# Reading an antibody interface, substitution by substitution

The target, 1,4-dihydroxy-6-naphthoate synthase from Paenibacillus: MLLDEIDLFCKMFIDTDAGYEEVAQYVSESIDGKRGRWVISSPCCAIYLRGNDEFDESKRLEHPCGFLFSRYYLDIEPNEGIDSYFYIACISKLLVDLRDSGCRAVAACDFEQMLT

The starting antibody Fv: VH: EVKLHQSGAELVNPGASVKISCKAPGYTSTVLILEWVKQRPGHGLEWIGEIDVGKGETNYNEKFKDKATFTADTSSNTAYMQLSSLTSDDSAVYYCAKSPTYYWGQGTTVTVSS VL: DIELTQSPSSMYASLGERVTITCKASQDVYEVLNWFQQKPGKSPKTLIYHTDYRKDGVPSRFSGSGSGQDYSLIISSLEFEDMGIYYCLQDYADPATFGGGTKLELK

Folding the sequences together gives this model.
Amino acid sequence: MLLDEIDLFCKMFIDTDAGYEEVAQYVSESIDGKRGRWVISSPCCAIYLRGNDEFDESKRLEHPCGFLFSRYYLDIEPNEGIDSYFYIACISKLLVDLRDSGCRAVAACDFEQMLT
Amino acid sequence: EVKLHQSGAELVNPGASVKISCKAPGYTSTVLILEWVKQRPGHGLEWIGEIDVGKGETNYNEKFKDKATFTADTSSNTAYMQLSSLTSDDSAVYYCAKSPTYYWGQGTTVTVSS
Amino acid sequence: DIELTQSPSSMYASLGERVTITCKASQDVYEVLNWFQQKPGKSPKTLIYHTDYRKDGVPSRFSGSGSGQDYSLIISSLEFEDMGIYYCLQDYADPATFGGGTKLELK
Repeated sequence: MLLDEIDLFCKMFIDTDAGYEEVAQYVSESIDGKRGRWVISSPCCAIYLRGNDEFDESKRLEHPCGFLFSRYYLDIEPNEGIDSYFYIACISKLLVDLRDSGCRAVAACDFEQMLT
Repeated sequence: EVKLHQSGAELVNPGASVKISCKAPGYTSTVLILEWVKQRPGHGLEWIGEIDVGKGETNYNEKFKDKATFTADTSSNTAYMQLSSLTSDDSAVYYCAKSPTYYWGQGTTVTVSS
Repeated sequence: DIELTQSPSSMYASLGERVTITCKASQDVYEVLNWFQQKPGKSPKTLIYHTDYRKDGVPSRFSGSGSGQDYSLIISSLEFEDMGIYYCLQDYADPATFGGGTKLELK
């Protein structure tokens, strides 16, 4: 795998009826992160939790693109100097943890096939 | 590594306005949130506010909401801060910094003459 | 606004000495507290973010700790290049606020 050629930025859509604060808590607990004013940070990454302006309750369960209408999304970027495989493992864990918390989570990134 | 470049020093008259730029050349990440910070000579640091360059969203310290106006040009990864109705209290070094780890620009000195 | 009180406001220290600078917040900042170093005529430089995450390239003699309202920056063995002014910043709540600074001078 030529990770030097892959954009490690990840957008992760999160659909849930939970409020913003509850989702932020799920994310911070998953990555062992600290919540700032705009960002949840850990040694591996910075995560920005955003309300999705495109949220649509009637469309969020449609296939194949309903996830685009999820209530929230995360913009996720690696910290400077982080090992790419470690970063991808952090994103995989986050995805699993969000799903285990009851969220419908979908990652949109260049390394989707490496996520479990 | 993010490298921030700010516009040059300004000498301005009281009552005028000045516009300071902060550019992140070569920055390719999707999120660029820039903080603006004031430092008067011999004083500490004051947070003025911030702008998300990509979304154009702003957040101001209430203390500065009538003094500072933020804009951005997403295509050039450049943020701007305009300071209006300048007085001697506005003479300071103004920094931009990229959150959350705070990569700092070199600073822009604004001097308000009499 | 969350007020940050740094102590001491200034100090003298000898090469090799362990230096501790404190930052007390008027309320809990949930470990979202940064430390910066500034030398005369220069921009601030980030040392520590979010209490104890050392920024890449910062010497290992710098460390941070704390929780709740009480935070510390520690220099384990002072070196000549460490002279300057140190600031804390809480980045937890709007508006972000800085401490008043601690000036560190060689004895």

The site combines strand residues A46, Y48, R50, D75 and E77 with loops carrying D7, F9, D32–V39, S41–P43 and N79–I82. Target residues have no prefix; H: and L: mark the binder's heavy and light chains, each numbered sequentially.

All structures and changes in binding here are computed, not measured. Each step modifies the baseline, the best design so far.

## 1. H:S29D, H:E35N, H:K55R, L:D91N

Problem: H:S29 hydrogen-bonds to E77, H:K55 touches R50 and Y73, and H:E35 and L:D91 salt-bridge to R37. Is predicted binding worse after these substitutions?

Solution: Yes, far worse. H:R55 gains a bridge to D53, but H:D29 sits near acidic D7, and neither asparagine can pair with R37's charge. Those costs probably dominate.

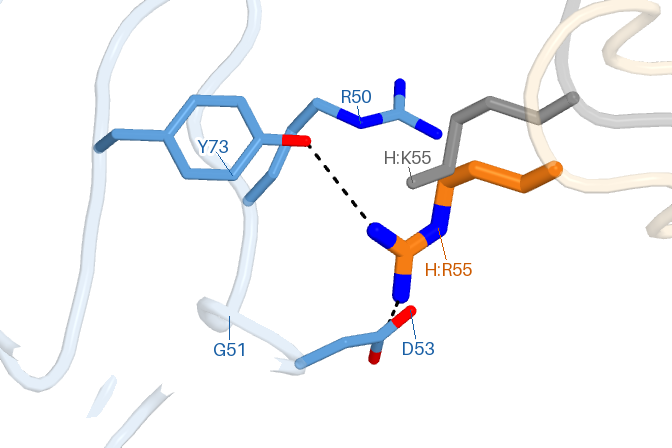
H:K55R beside R50, D53 and Y73, with the old side chain gray, the new orange and target residues blue. In every panel, a dashed line is a polar contact in that particular model; the text follows the consensus of the predictions, so the two can differ.

## 2. H:P100S

Problem: H:P100, in CDR-H3, rests against V39 and A46. Does the modelled binder bind better with serine?

Solution: No, worse. Serine only grazes V39, suggesting this nonpolar patch prefers proline's ring.

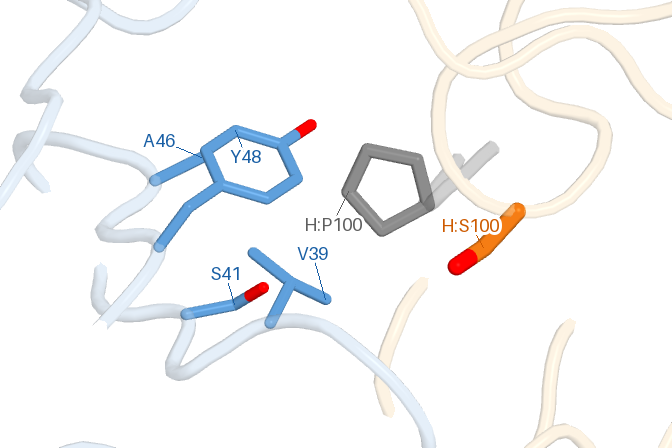
H:P100S near V39 and A46.

## 3. L:E31F

Problem: L:E31, in CDR-L1, lies against K34 and salt-bridges to it. Would phenylalanine strengthen the predicted grip?

Solution: No, it weakens it. The ring still touches K34, but packing apparently cannot replace charge pairing.

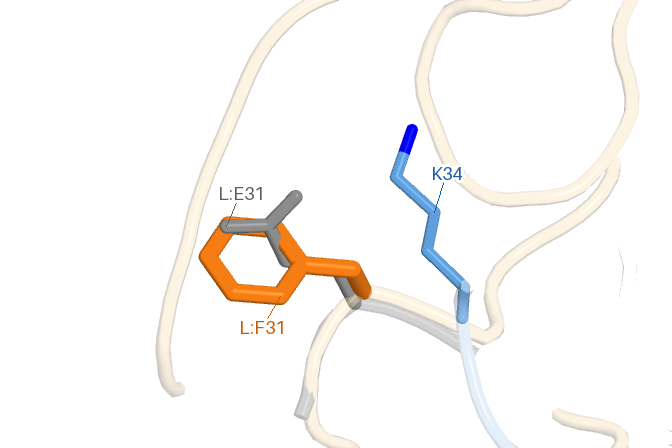
L:E31F beside K34.

## 4. H:T101Q, L:D56N

Problem: Neither H:T101 in CDR-H3 nor L:D56 in CDR-L2 steadily touches the target. Do these substitutions damage the modelled interface?

Solution: No, binding likely benefits, and both join the baseline. H:Q101 hydrogen-bonds to N79 and L:N56 settles against E80. Longer reach and less negative charge beside an acidic loop could each help.

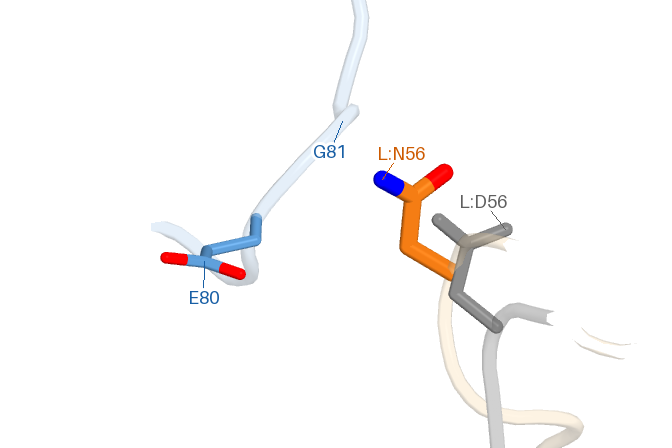
L:D56N near E80 and G81.

## 5. H:T30R, L:H50E, L:D91W, L:Y92E

Problem: H:T30, L:H50 and L:D91 make backbone hydrogen bonds with R50, K34 and R37 respectively; L:Y92 skims R35 and R37. Is predicted binding worse after these substitutions?

Solution: Yes, far worse. H:R30 trades its R50 bond for a bridge to D7, L:E50 keeps histidine's contacts, and L:E92 barely reaches R37. Bulky L:W91 meets G36 and V39, possibly crowding that loop, but no culprit is isolated.

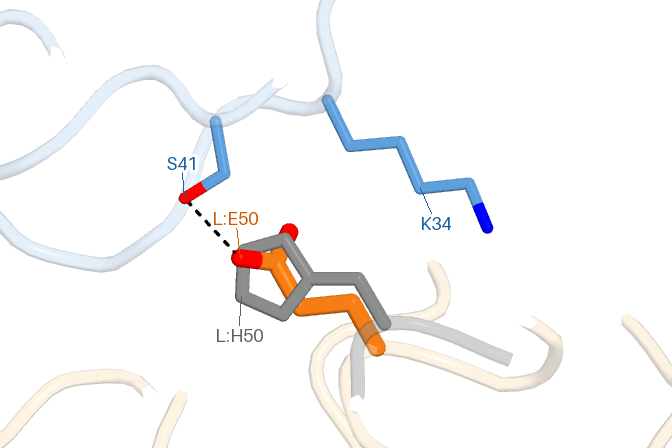
L:H50E beside K34 and S41.

## 6. H:T28K

Problem: H:T28, in CDR-H1, leans on F9. Does the modelled binder bind better with lysine?

Solution: Yes, better, and H:K28 enters the baseline. It keeps the F9 contact and salt-bridges to D7. A long hydrocarbon stem with a positive tip seems to suit an aromatic ring neighboring an acid.

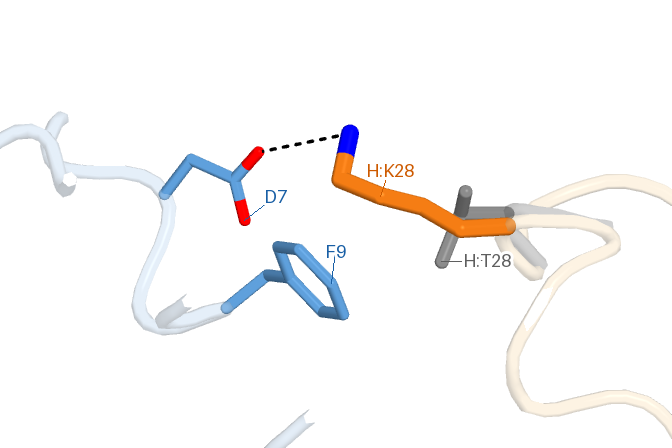
H:T28K with D7 and F9.

## 7. H:P100A

Problem: H:P100 still sits against V39 and A46. Would alanine strengthen the predicted grip?

Solution: No, it weakens it. Alanine keeps V39 but loses A46. Since serine also fell short, proline's shape or rigidity probably matters beyond being nonpolar.

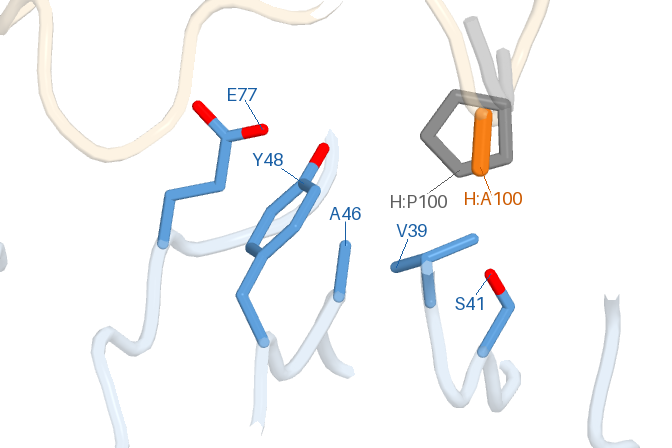
H:P100A near V39 and A46.

## 8. H:D52E, L:H50V

Problem: In the CDR2 loops, H:D52 salt-bridges to R50, while L:H50 touches S41 and makes a backbone hydrogen bond with K34. Do these substitutions damage the modelled interface?

Solution: No, binding likely holds, and the baseline stays. H:E52 lies against W38 and L:V50 against K34. This packing, with a regained bridge from L:D91 to R37, may offset the lost polar contacts.

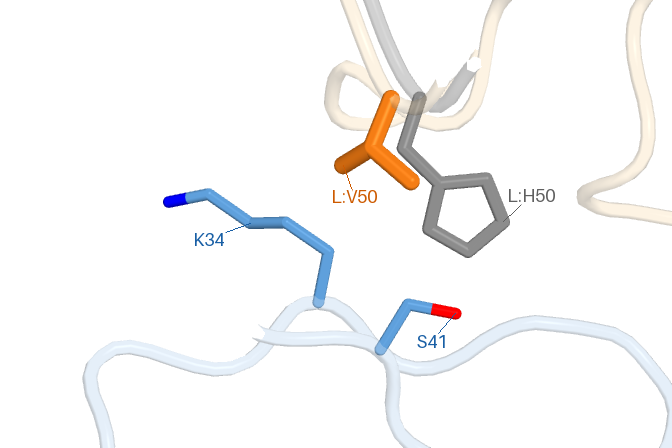
L:H50V beside K34 and S41.

## 9. H:K28T, H:K55E, H:Q101E, L:N56D

Problem: H:K28 engages D7 and F9, H:K55 brushes R50 and G51, H:Q101 bonds to N79, and L:N56 touches E80. Is predicted binding worse after these substitutions?

Solution: Yes, worse. H:T28 and H:E101 lose contact, H:E55 remains marginal, and L:D56 faces E80's like charge. Undoing earlier gains and placing acids near acids probably accounts for it.

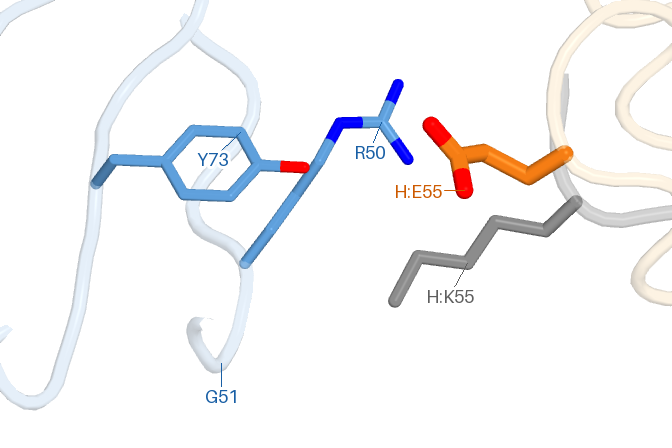
H:K55E near R50, G51 and Y73.

## 10. H:K55E

Problem: H:K55, in CDR-H2, hardly reaches R50 and G51. Does the modelled binder bind better with glutamate alone?

Solution: No, about the same, so the baseline stands. H:E55 lies near acidic D53 without evident cost. The position seems peripheral, which points to the other substitutions for step 9's loss.

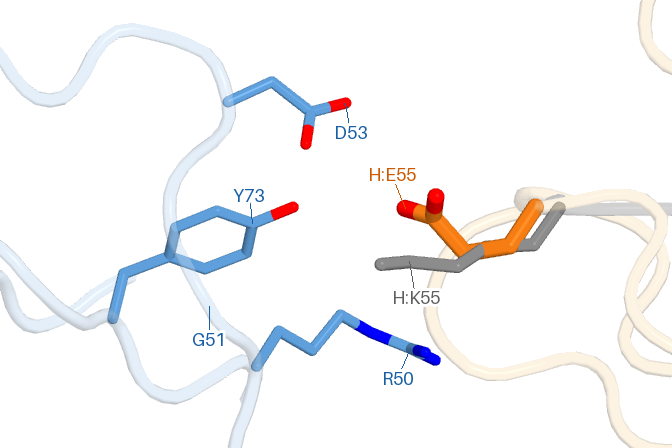
H:K55E near R50 and D53.

## 11. L:Y92W

Problem: L:Y92, in CDR-L3, skims R35 and R37. Would tryptophan strengthen the predicted grip?

Solution: No, it weakens it. The larger ring skims the same arginines, so the contacts leave the loss unexplained.

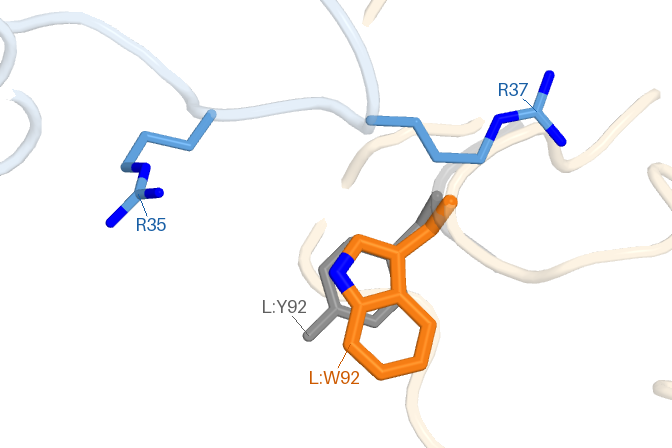
L:Y92W near R35 and R37.

## 12. H:K55W, H:K98Y

Problem: H:K55 is marginal, while H:K98 in CDR-H3 salt-bridges to E77 and hydrogen-bonds to Y48. Do these substitutions damage the modelled interface?

Solution: Yes, binding likely suffers greatly. H:W55 makes only glancing contact, and H:Y98 offers E77 just a hydrogen bond. The lost charge pair is the likelier cause.

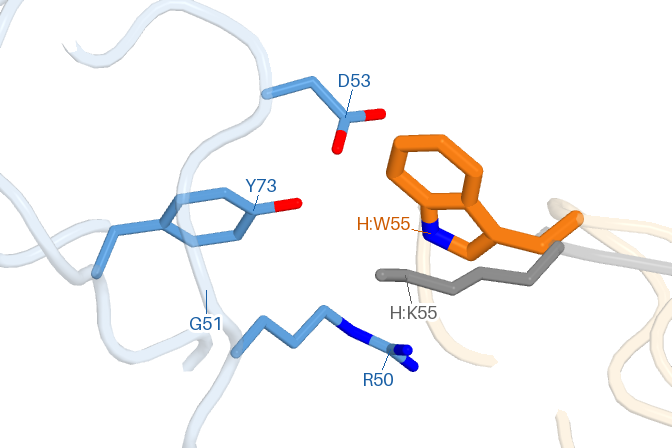
H:K55W near R50, D53 and Y73.

## 13. H:K98S, L:Y53W

Problem: H:K98 holds E77 and Y48. L:Y53, in CDR-L2, covers K34 and S41–P43, hydrogen-bonding to S41's backbone. Is predicted binding worse after these substitutions?

Solution: Yes, far worse. H:S98 loses contact, and L:W53 keeps the packing without the hydrogen bond. Either may hurt, though losing the E77 bridge again accompanies a large drop.

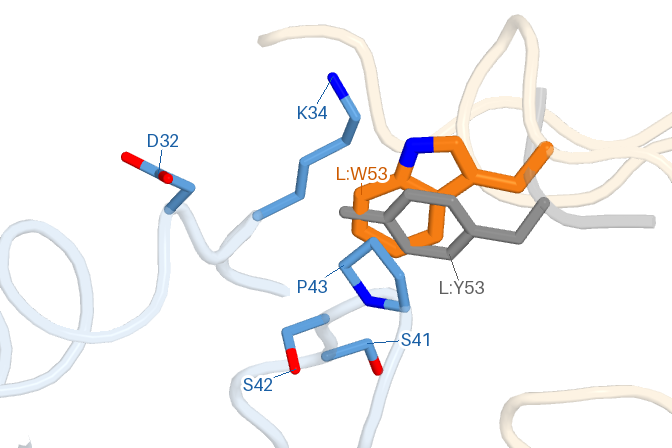
L:Y53W against K34, S41, S42 and P43.

## 14. H:E50R, H:K55E, L:V29I, L:Y92W

Problem: H:E50, in CDR-H2, salt-bridges to R37 and both hydrogen-bonds to and lies against W38. H:K55 and L:Y92 barely meet the target, and L:V29 has no steady contact. Does the modelled binder bind better with these substitutions?

Solution: Yes, better, and all four enter the baseline. H:R50 still touches W38, despite R37's like charge nearby; H:E55 and L:I29 make no steady contact. L:W92 now lies against R37 and makes a backbone hydrogen bond with it. Since tryptophan alone hurt, its partners may let it settle differently.

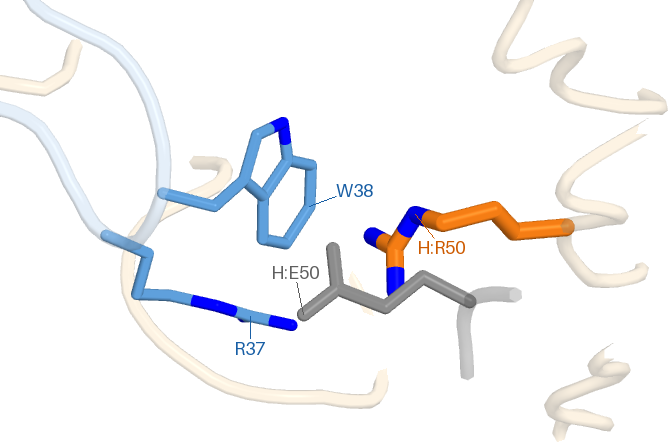
H:E50R beside R37 and W38.

## 15. L:V32Q, L:Y49M

Problem: L:V32 grazes G36. Framework residue L:Y49 rests on S41 and hydrogen-bonds to N79 and S42's backbone. Would these substitutions strengthen the predicted grip?

Solution: No, they weaken it sharply. L:Q32 only brushes R35–R37, and L:M49 loses contact. Removing a ring and hydroxyl that link separate target loops is the plausible cause.

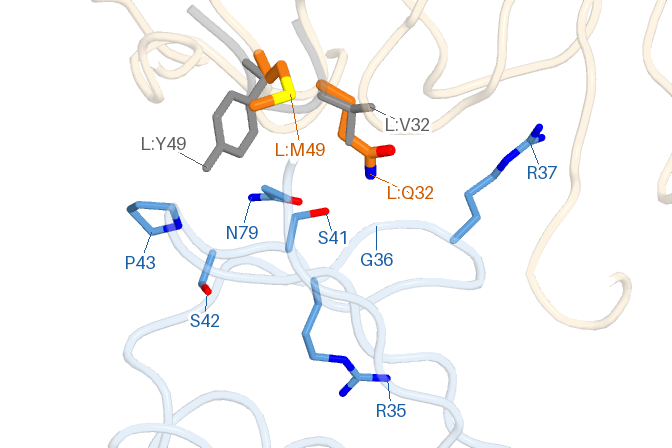
L:Y49M and L:V32Q near R35–R37, S41–P43 and N79.

## 16. H:K98R, H:S99T, H:Y103F, L:Y53F

Problem: H:K98 bridges to E77, and H:S99 skims W38, Y48 and E77. H:Y103 hydrogen-bonds to E80's backbone, and L:Y53 to those of D32 and K34. Do these substitutions damage the modelled interface?

Solution: Yes, binding likely suffers. H:R98 keeps the bridge and bonds to Y48, and H:T99 meets W38. Both phenylalanines preserve packing but lose the hydrogen bonds, implicating the missing hydroxyls.

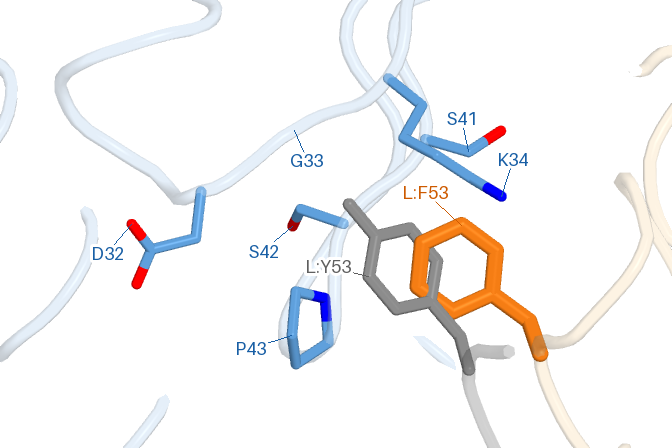
L:Y53F beside D32, K34 and S41–P43.

## What the target wants

The best design, from step 14: VH: EVKLHQSGAELVNPGASVKISCKAPGYKSTVLILEWVKQRPGHGLEWIGRIDVGEGETNYNEKFKDKATFTADTSSNTAYMQLSSLTSDDSAVYYCAKSPQYYWGQGTTVTVSS VL: DIELTQSPSSMYASLGERVTITCKASQDIYEVLNWFQQKPGKSPKTLIYHTDYRKNGVPSRFSGSGSGQDYSLIISSLEFEDMGIYYCLQDWADPATFGGGTKLELK

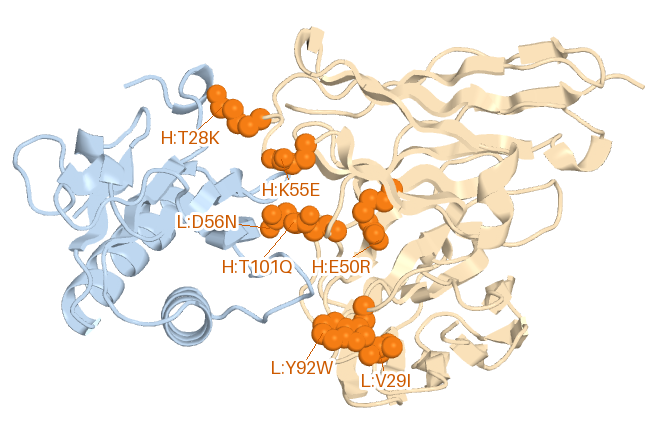
The final complex, target pale blue and binder pale orange, with side chains that differ from the start as orange spheres.

Carrying H:T28K, H:E50R, H:K55E, H:T101Q, L:V29I, L:D56N and L:Y92W, it is predicted to bind far better than the start, through a confidently modelled interface.

The predictions favor lysine at H:28 for D7 and F9, an acid at L:31 for K34, and proline at H:100 against V39. Evidence from combined substitutions also supports a positive charge at H:98 for E77, neutral amides at H:101 and L:56 for the N79–E80 loop, and tyrosines at L:49, L:53 and H:103 that both pack and hydrogen-bond. H:55 tolerates either charge. Arginine at H:50 and tryptophan at L:92 are supported only within their combination.

The predictions argue against adding acids near D7 or E80, shrinking H:P100, stripping those tyrosine hydroxyls, and swapping the charged partners of K34 or E77 for aromatic rings.